# A nanobody against a vigilin-like protein

A phenylalanine lies just past the end of a strand in this target, a vigilin-like protein from bony vertebrates. Nearby are a helix bearing arginine and isoleucine and a short, glycine-rich loop. The binder is a nanobody of 126 residues. All structures and effects on binding here are computational predictions, not measurements.

Target sequence: ENERTKDLIVEQRFHRTIIGQKGEKIKEVRDKFPEVIINFPDPSQKSDIVQLRGPKNEVEKCAKFLQKIIADLIENSFSLSVPIFKQFHKNIIGKGGANIKKVRL

Starting binder: QVQLVESGGGLVQAGGSLRLSCAVSGRTSRTNAMGWFRQAPGKEREFVATIRWSSGSTLYADSVKGRFTISRDTAKNMVFLQMNSLKIEDTALYYCAVLSSSYIDRDLLEYLIDYWGQGTQVTVSS

Structure prediction before any mutation:
Amino acid sequence: ENERTKDLIVEQRFHRTIIGQKGEKIKEVRDKFPEVIINFPDPSQKSDIVQLRGPKNEVEKCAKFLQKIIADLIENSFSLSVPIFKQFHKNIIGKGGANIKKVRL
Amino acid sequence: QVQLVESGGGLVQAGGSLRLSCAVSGRTSRTNAMGWFRQAPGKEREFVATIRWSSGSTLYADSVKGRFTISRDTAKNMVFLQMNSLKIEDTALYYCAVLSSSYIDRDLLEYLIDYWGQGTQVTVSS
């Protein structure tokens, strides 16, 4: 059977979250797609590339499953940032190069 | 298919030494690391040591640091665990493991292992 390699763009900050505190999230993925090898890069490499390898159909299905998880993480992260983002927007005055004051929490 | 065959386990007196070996056959072209884990009766499986395949850099559990040495022979696709100054607490079933992911983290590494051996028993007696 032909193996396929597929690269997913996953911000490094989400890698540990996708794995889960005791591997619970990645275990779900591996149980559903046992023939797919999921290669998270070494944290020191500062890479956003997560590589999937395995049978073509399983790799594509696994990629879609992971992309849904990632989309949910981004959506939840954006929702948690909305209060800070609103505050940041209030501090950005006008279009076209107004001084930008940043409030980080 | 990837197969992992452990050997070298056995019964040894406290203070003694054992050397475990693990041979890997089959598709291993993307082995990024190999390692050893162990499970004592009634306890969770725990990390012992890992070695990055290309660089040879190592990581050890605190409980074995200074006593155990992991090494590899890339030409023979083998990994070894030299266990010195063995303690009764080291009694466990020792598993060889292959990691295709580059992500090495003491807390999460176990959950990223792609292939496990069936284990070799090490029993340390007083």
């Amino acid at each position: 059977e032909n193996e396929r390699t597929k690269d997913l763009i996953v911000e490094q900050r989400f890698h540990r979250t996708i794995i889960g505190q005791k591997g619970e999230k990645i275990k779900e993925v591996r149980d559903k797609f046992p023939e797919v090898i999921i290669n998270f890069p070494d944290p020191s490499q500062k890479s956003d590339i997560v590589q999937l390898r395995g049978p073509k159909n399983e790799v594509e299905k696994c990629a879609k499953f992971l992309q849904k998880i990632i989309a949910d993480l981004i959506e939840n992260s954006f929702s948690l940032s909305v209060p800070i983002f609103k505050q940041f927007h209030k501090n950005i005055i006008g279009k076209g190069g107004a001084n930008i004051k940043k409030v980080r929490l | 298919q990837v197969q992992l065959v452990e050997s070298g386990g056995g019964l040894v007196q406290a203070g003694g030494s054992l050397r475990l070996s693990c041979a890997v056959s089959g598709r291993t072209s993307r082995t990024n690391a190999m390692g050893w884990f162990r499970q004592a009766p009634g306890k969770e499986r725990e990390f012992v040591a890992t070695i990055r395949w290309s660089s040879g850099s190592t990581l050890y559990a605190d409980s074995v640091k200074g006593r155990f040495t992991i090494s590899r022979d890339t030409a023979k696709n083998m990994v070894f665990l030299q266990m010195n100054s063995l303690k009764i607490e080291d009694t466990a079933l020792y598993y060889c493991a292959v990691l295709s992911s580059s992500y090495i983290d003491r807390d999460l590494l176990e959950y990223l292992i792609d292939y496990w051996g069936q284990g070799t028993q090490v029993t340390v007696s007083s």

Numbering runs sequentially along each chain and follows no antibody scheme. Every edit is to the binder, and each mutant is compared with its parent, the best design up to that point. The starting binder has no reliable modelled position on the target.

## 1. Arg27→Val and Tyr111→Asp

Arg27→Val in CDR1 and Tyr111→Asp in CDR3 together seem to hurt predicted binding. Neither parent nor mutant docks convincingly, so no contacts explain the drop. The starting binder remains the parent.

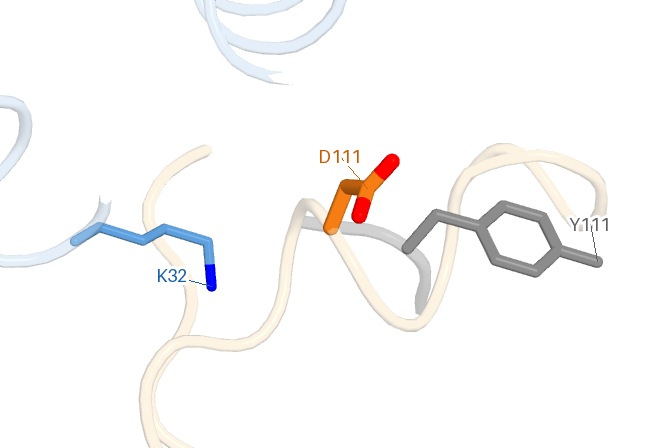
Tyr111→Asp near target Lys32, with the old binder laid onto the new pose, the old side chain gray, the new one orange and target residues blue. Each close-up shows one of several predicted models, with close polar atoms joined by dashes; the text follows the consensus of the predictions, so the two can differ.

## 2. Ser102→Asn

The binder bearing Ser102→Asn in CDR3 outperforms the parent in the predictions, and a definite pose appears. Asn102 hydrogen-bonds to target Asn39 through both side chain and backbone, pairs backbones with target Phe40 and Asp42, and packs against Pro41. The amide, which reaches farther than serine's hydroxyl, probably helps align the loop with the target's backbone. This mutant becomes the parent.

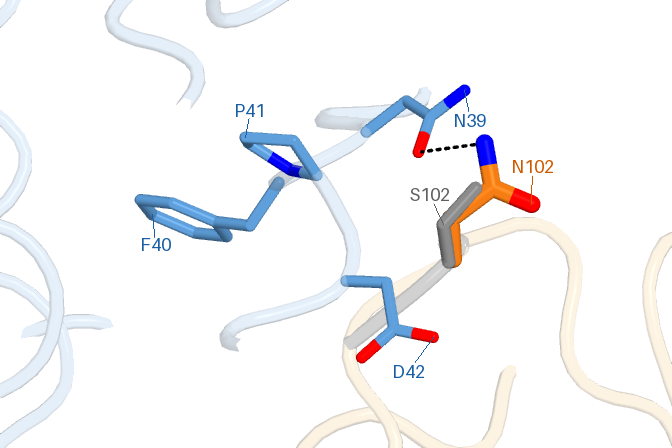
Ser102→Asn with target Asn39, Phe40, Pro41 and Asp42.

## 3. Ser100→Phe, Ser101→Thr and Tyr103→Ile

With Ser100→Phe, Ser101→Thr and Tyr103→Ile in CDR3, predicted affinity falls sharply, and the pose becomes uncertain. In the parent, Ser100 only grazes target Ile37 and Asn39, while Ser101 hydrogen-bonds to the backbone of target Phe40. Tyr103 pairs backbones with that residue and packs against target Ile19, Phe40 and Pro43. Isoleucine may fill this patch poorly, but the edits cannot be separated, and none is kept.

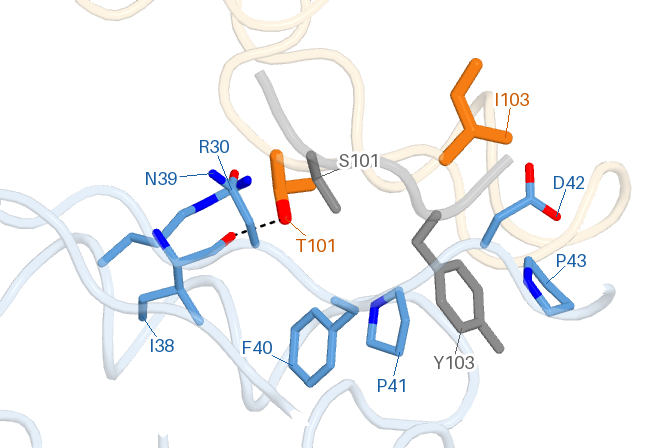
Tyr103→Ile and Ser101→Thr with target Arg30 and the stretch from Ile38 to Pro43.

## 4. Ser101→Asn

After Ser101→Asn, the modelled complex is about as stable as before. Asn101 keeps serine's bond to the backbone of target Phe40, adds one to that of Ile38 and packs against Asn39. Binder Glu44 also gains a salt bridge with target Lys22. However, binder Asn102 loses its side-chain bond to target Asn39, and binder Leu112 its backbone bond to target Arg30. Gains and losses appear to cancel, and Ser101 stays.

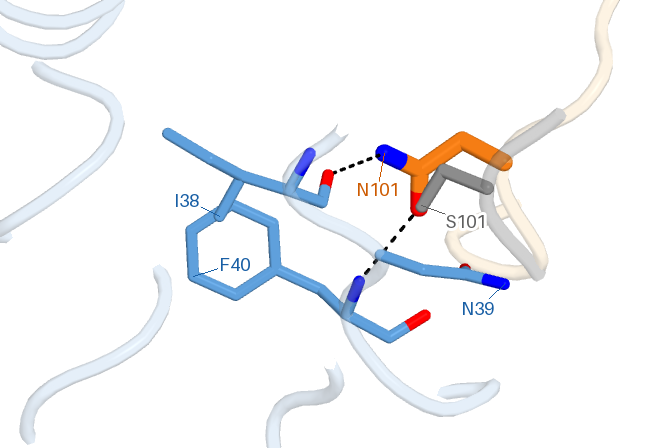
Ser101→Asn with target Ile38, Asn39 and Phe40.

## 5. Ser29→Glu

When you put Ser29→Glu into CDR1, predicted affinity holds. Serine only brushes target Ile37 and Arg53, and glutamate finds no lasting partner. A new salt bridge between binder Arg30 and target Glu3 brings no evident benefit, so the parent stands.

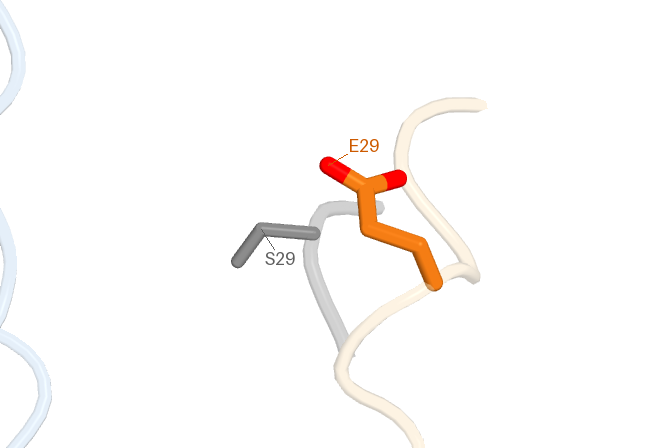
Ser29→Glu, with the old binder laid onto the new pose and no target residue close enough to draw.

## 6. Asn102→Gly

The predicted effect of Asn102→Gly is negative, and the binder no longer docks reliably. Glycine could still make the backbone bonds, but it has no amide to offer target Asn39 and no side chain to rest on Pro41. Since serine also gives no settled pose, the backbone pairing seems to need help from the side chain. Asn102 stays.

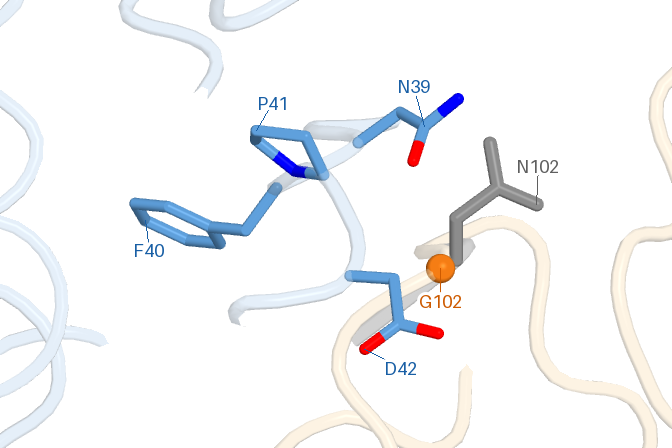
Asn102→Gly with target Asn39, Phe40, Pro41 and Asp42.

## 7. Tyr111→Pro

Tyr111→Pro in CDR3 seems to hurt predicted binding and leaves the pose in doubt. Tyrosine packs against Lys22 and Gly23 in the target's loop, where glycine leaves room for a broad ring. Proline probably cannot cover that surface and may also distort CDR3. The edit is dropped.

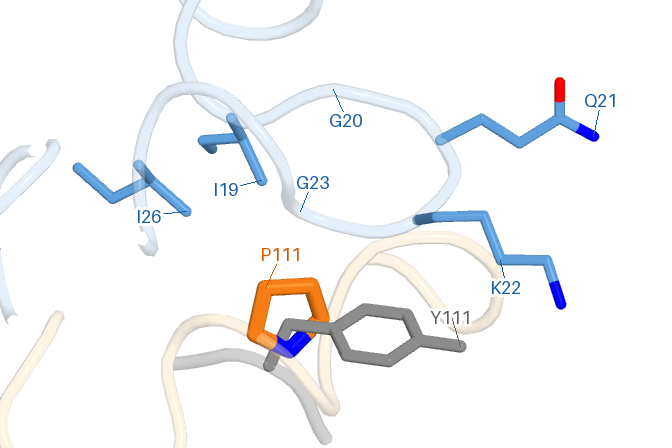
Tyr111→Pro with target Ile19 through Gly23 and Ile26.

## 8. Tyr103→Phe and Asp105→Gln

The binder bearing Tyr103→Phe and Asp105→Gln falls far short of the parent in the predictions, with no dependable pose. The first edit removes a hydroxyl from the ring lying on target Ile19, Phe40 and Pro43. The second removes the charge behind a salt bridge with target Arg16. Losing the charge is the likelier cause, though this mutant alone cannot show it. Neither edit is kept.

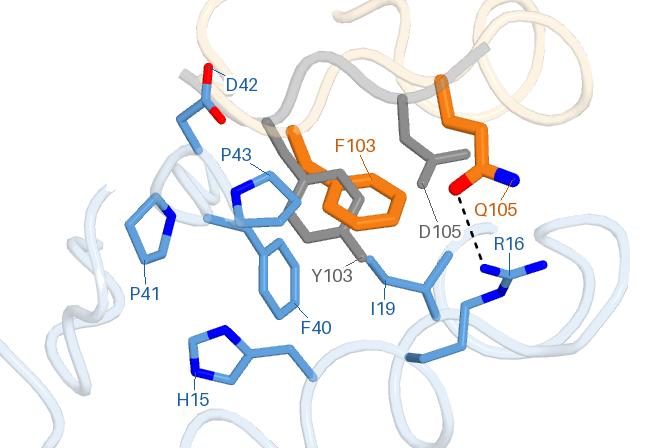
Tyr103→Phe and Asp105→Gln with target His15, Arg16, Ile19 and Phe40 through Pro43.

## 9. Arg30→Tyr and Asp105→Glu

Through Arg30→Tyr in CDR1 and Asp105→Glu in CDR3, predicted affinity rises. Binder Arg30 makes only glancing contact with target Arg53, a like charge. Tyr30 packs against target Ile37 and Arg53 and hydrogen-bonds to Glu3, while Glu105 preserves the salt bridge with target Arg16. The new contacts point to tyrosine, but the edits arrive together, and both carry forward.

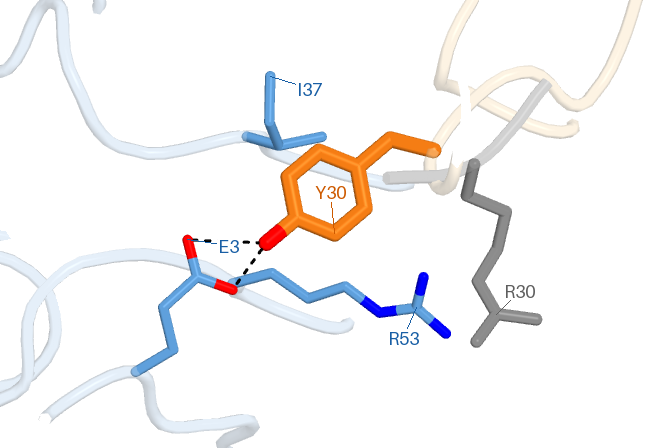
Arg30→Tyr with target Glu3, Ile37 and Arg53.

## 10. Tyr30→Met, Asn102→Asp and Asp107→Ser

Owing to Tyr30→Met, Asn102→Asp and Asp107→Ser, the modelled complex weakens greatly and loses its defined pose. Methionine lacks the hydroxyl that reaches target Glu3, and serine cannot keep Asp107's salt bridge with target Arg16. Asp102 replaces the amide facing target Asn39 with a negative charge, close to the target's own Asp42. Any of these could contribute, and the parent stands.

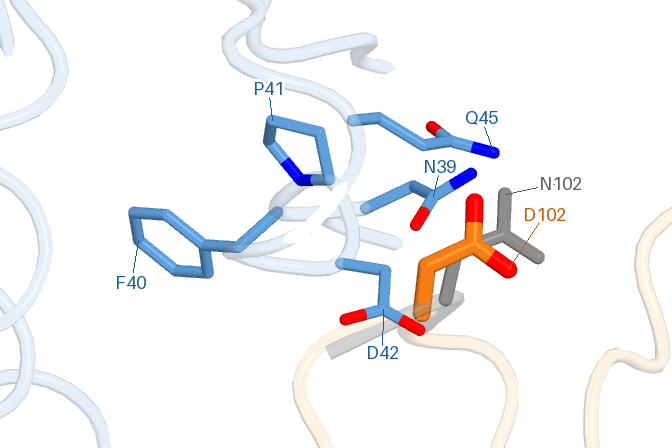
Asn102→Asp with target Asn39 through Asp42 and Gln45.

## 11. Tyr103→Phe

When you put in Tyr103→Phe alone, predicted affinity holds. Phenylalanine keeps the packing on target Ile19, Phe40 and Pro43 and the backbone pairing with Phe40, so the hydroxyl looks dispensable. That casts suspicion on Gln105 in mutant 8, although the parent has since changed. With nothing gained, Tyr103 stays.

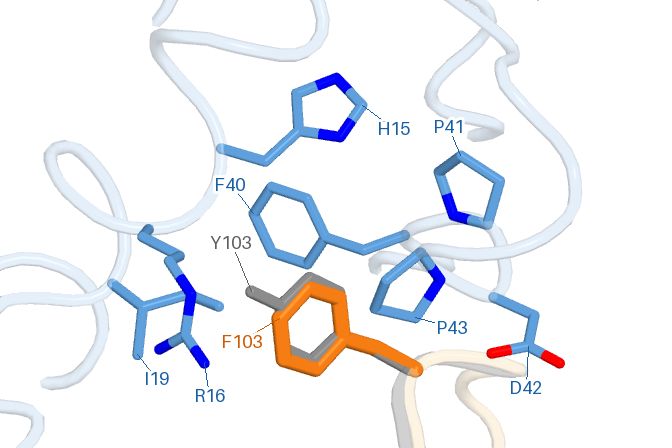
Tyr103→Phe with target His15, Arg16, Ile19 and Phe40 through Pro43.

## 12. Tyr30→Arg, Tyr103→Lys and Leu108→Gly

The predicted effect of Tyr30→Arg, Tyr103→Lys and Leu108→Gly is strongly negative, and no trustworthy pose remains. Position 30 gives up its ring, and lysine brings a charge to the hydrophobic patch at target Ile19 and Phe40. Glycine removes the side chain with which Leu108 packs against target Arg16, Ile19 and Gln21. The combined loss of packing is a plausible cause, and the mutant is dropped.

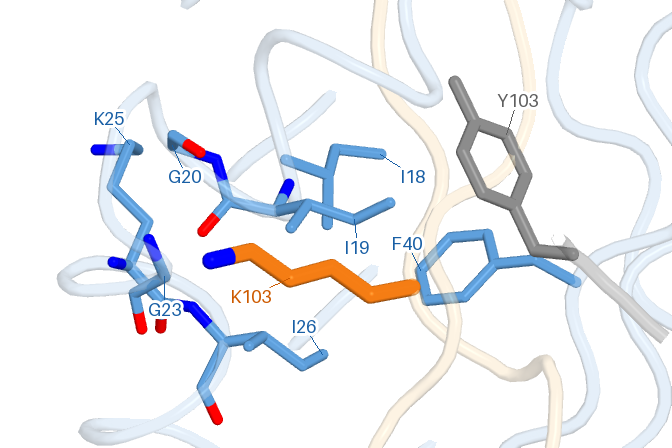
Tyr103→Lys, with the mutant laid onto the parent's pose, near target Ile19, Gly23, Ile26 and Phe40.

## 13. Ser100→Phe

Ser100→Phe on its own seems to help predicted binding greatly. Where serine only skims target Ile37 and Asn39, phenylalanine packs against Ile37. Binder Arg27 now also rests on that isoleucine and hydrogen-bonds to the backbone of target Glu35. Covering the hydrophobic side chain probably drives the gain, which suggests that Thr101 or Ile103 was the trouble in mutant 3. This mutant becomes the parent.

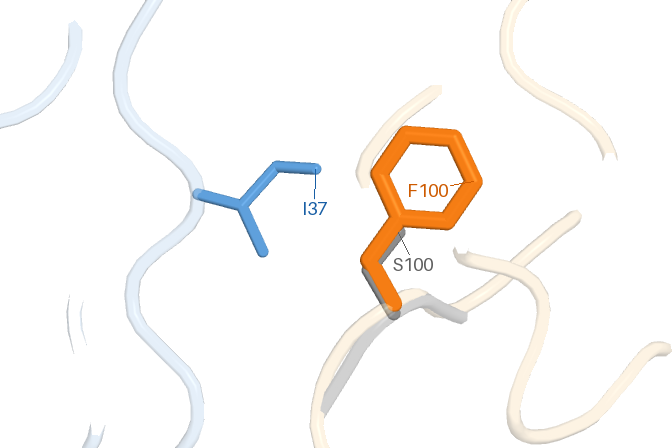
Ser100→Phe with target Ile37.

## 14. Tyr30→Val and Leu108→Phe

The binder bearing Tyr30→Val and Leu108→Phe is predicted to perform far worse than the parent. Valine still touches target Ile37 but reaches neither Glu3 nor Arg53. Phe108 packs on target Arg16 and Ile19, as leucine does. Elsewhere, binder Arg27 loses its bond to target Glu35, and binder Asp107 its salt bridge with target Arg16. Valine may be too short or the new ring too bulky, and neither is kept.

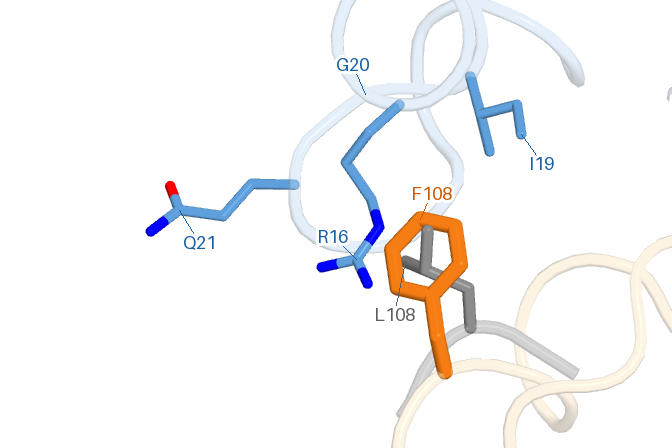
Leu108→Phe with target Arg16, Ile19, Gly20 and Gln21.

## 15. Asn32→Lys, Tyr103→Phe and Leu112→Met

Through Asn32→Lys in CDR1, with Tyr103→Phe and Leu112→Met in CDR3, predicted affinity rises. Lys32, like the asparagine, hardly meets target Asn39. Phe103 keeps tyrosine's contacts and adds packing on target Arg16. Met112 retains leucine's packing on target Ile19 and Phe40 and its backbone bond to target Arg30, but leaves Ile26. Binder Leu108 picks up target Gln21. These small shifts do not clearly explain the gain, and all three edits carry forward.

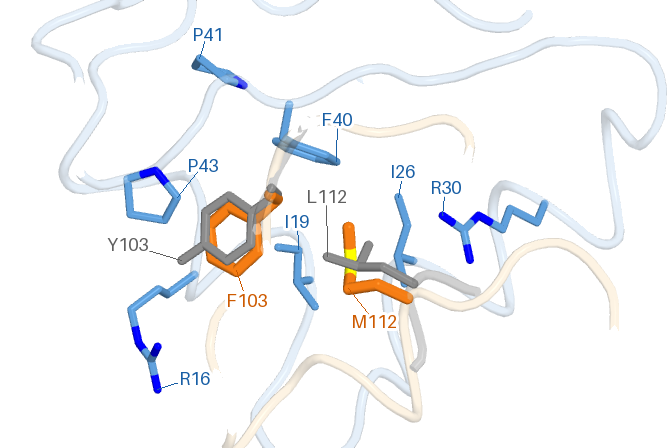
Tyr103→Phe and Leu112→Met with target Arg16, Ile19, Ile26, Arg30, Phe40, Pro41 and Pro43.

## 16. Tyr115→Ile

After Tyr115→Ile in CDR3, the modelled complex holds about as well as before. Neither side chain has a stable contact with the target. Binder Arg27 lets go of target Glu35 and Ile37 at no clear cost, suggesting that those contacts are secondary. Tyr115 stays.

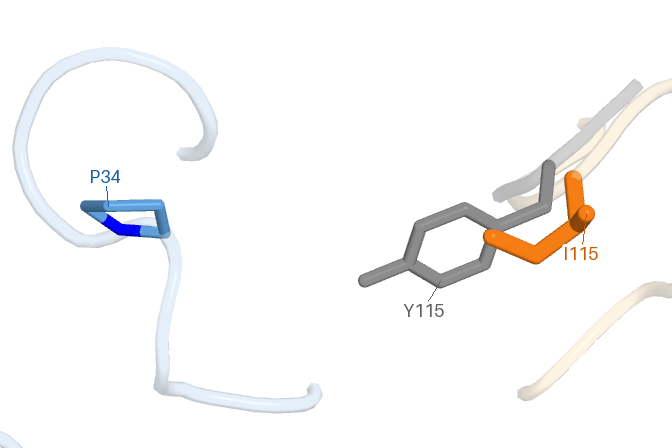
Tyr115→Ile near target Pro34.

## 17. Glu105→Asp

When you put in Glu105→Asp, predicted affinity holds. The shorter acid keeps the salt bridge with target Arg16 but no longer packs on Pro43, and binder Asp107 and Leu108 lose their contacts with that arginine. Charge seems to matter more than length here, which supports Tyr30 as the source of the gain in mutant 9. Glu105 stays.

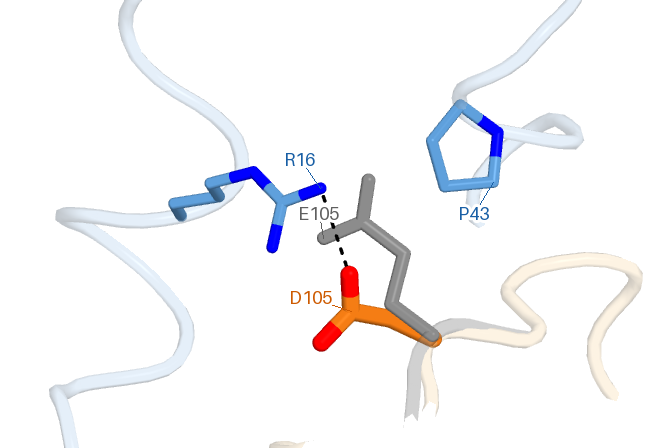
Glu105→Asp with target Arg16 and Pro43.

## The best design and what the target wants

Mutant 15 is the best design, with a confidently modelled interface and far better predicted binding than the start. It carries Arg30→Tyr, Asn32→Lys, Ser100→Phe, Ser102→Asn, Tyr103→Phe, Asp105→Glu and Leu112→Met.

Final binder: QVQLVESGGGLVQAGGSLRLSCAVSGRTSYTKAMGWFRQAPGKEREFVATIRWSSGSTLYADSVKGRFTISRDTAKNMVFLQMNSLKIEDTALYYCAVLFSNFIERDLLEYMIDYWGQGTQVTVSS

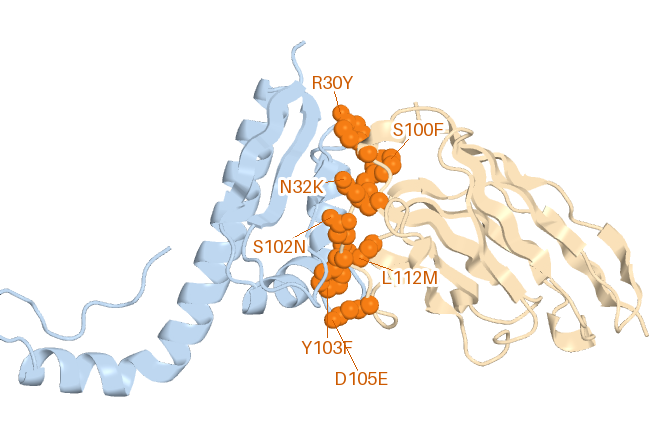
The final complex, with the target pale blue, the binder pale orange and side chains that differ from the start as orange spheres.

The predictions favor a CDR3 that pairs with the target's backbone at Phe40, with asparagine at binder position 102 facing target Asn39 and serine or asparagine at 101. They favor phenylalanine at binder position 100 over target Ile37, and tyrosine at 30 spanning target Glu3, Ile37 and Arg53. The target's Ile19 and Phe40 suit an aromatic ring at 103 and leucine or methionine at 112, with binder Leu108 alongside and Tyr111 on the neighboring loop.

Around this core, the predictions favor acids facing the target's arginines: aspartate or glutamate at 105 for Arg16, supported by binder Asp107, and binder Asp114 for target Arg30. Binder Arg52 supplies the opposite charge for target Asp42. Positions 29 and 115 seem tolerant of the edits tried.

The clearest things to avoid are glycine at 102 and proline at 111, each of which lowers predicted binding alone. Removing the charge at 105 or the ring at 30 or 103 also looks unfavorable, though that evidence comes only from combined edits.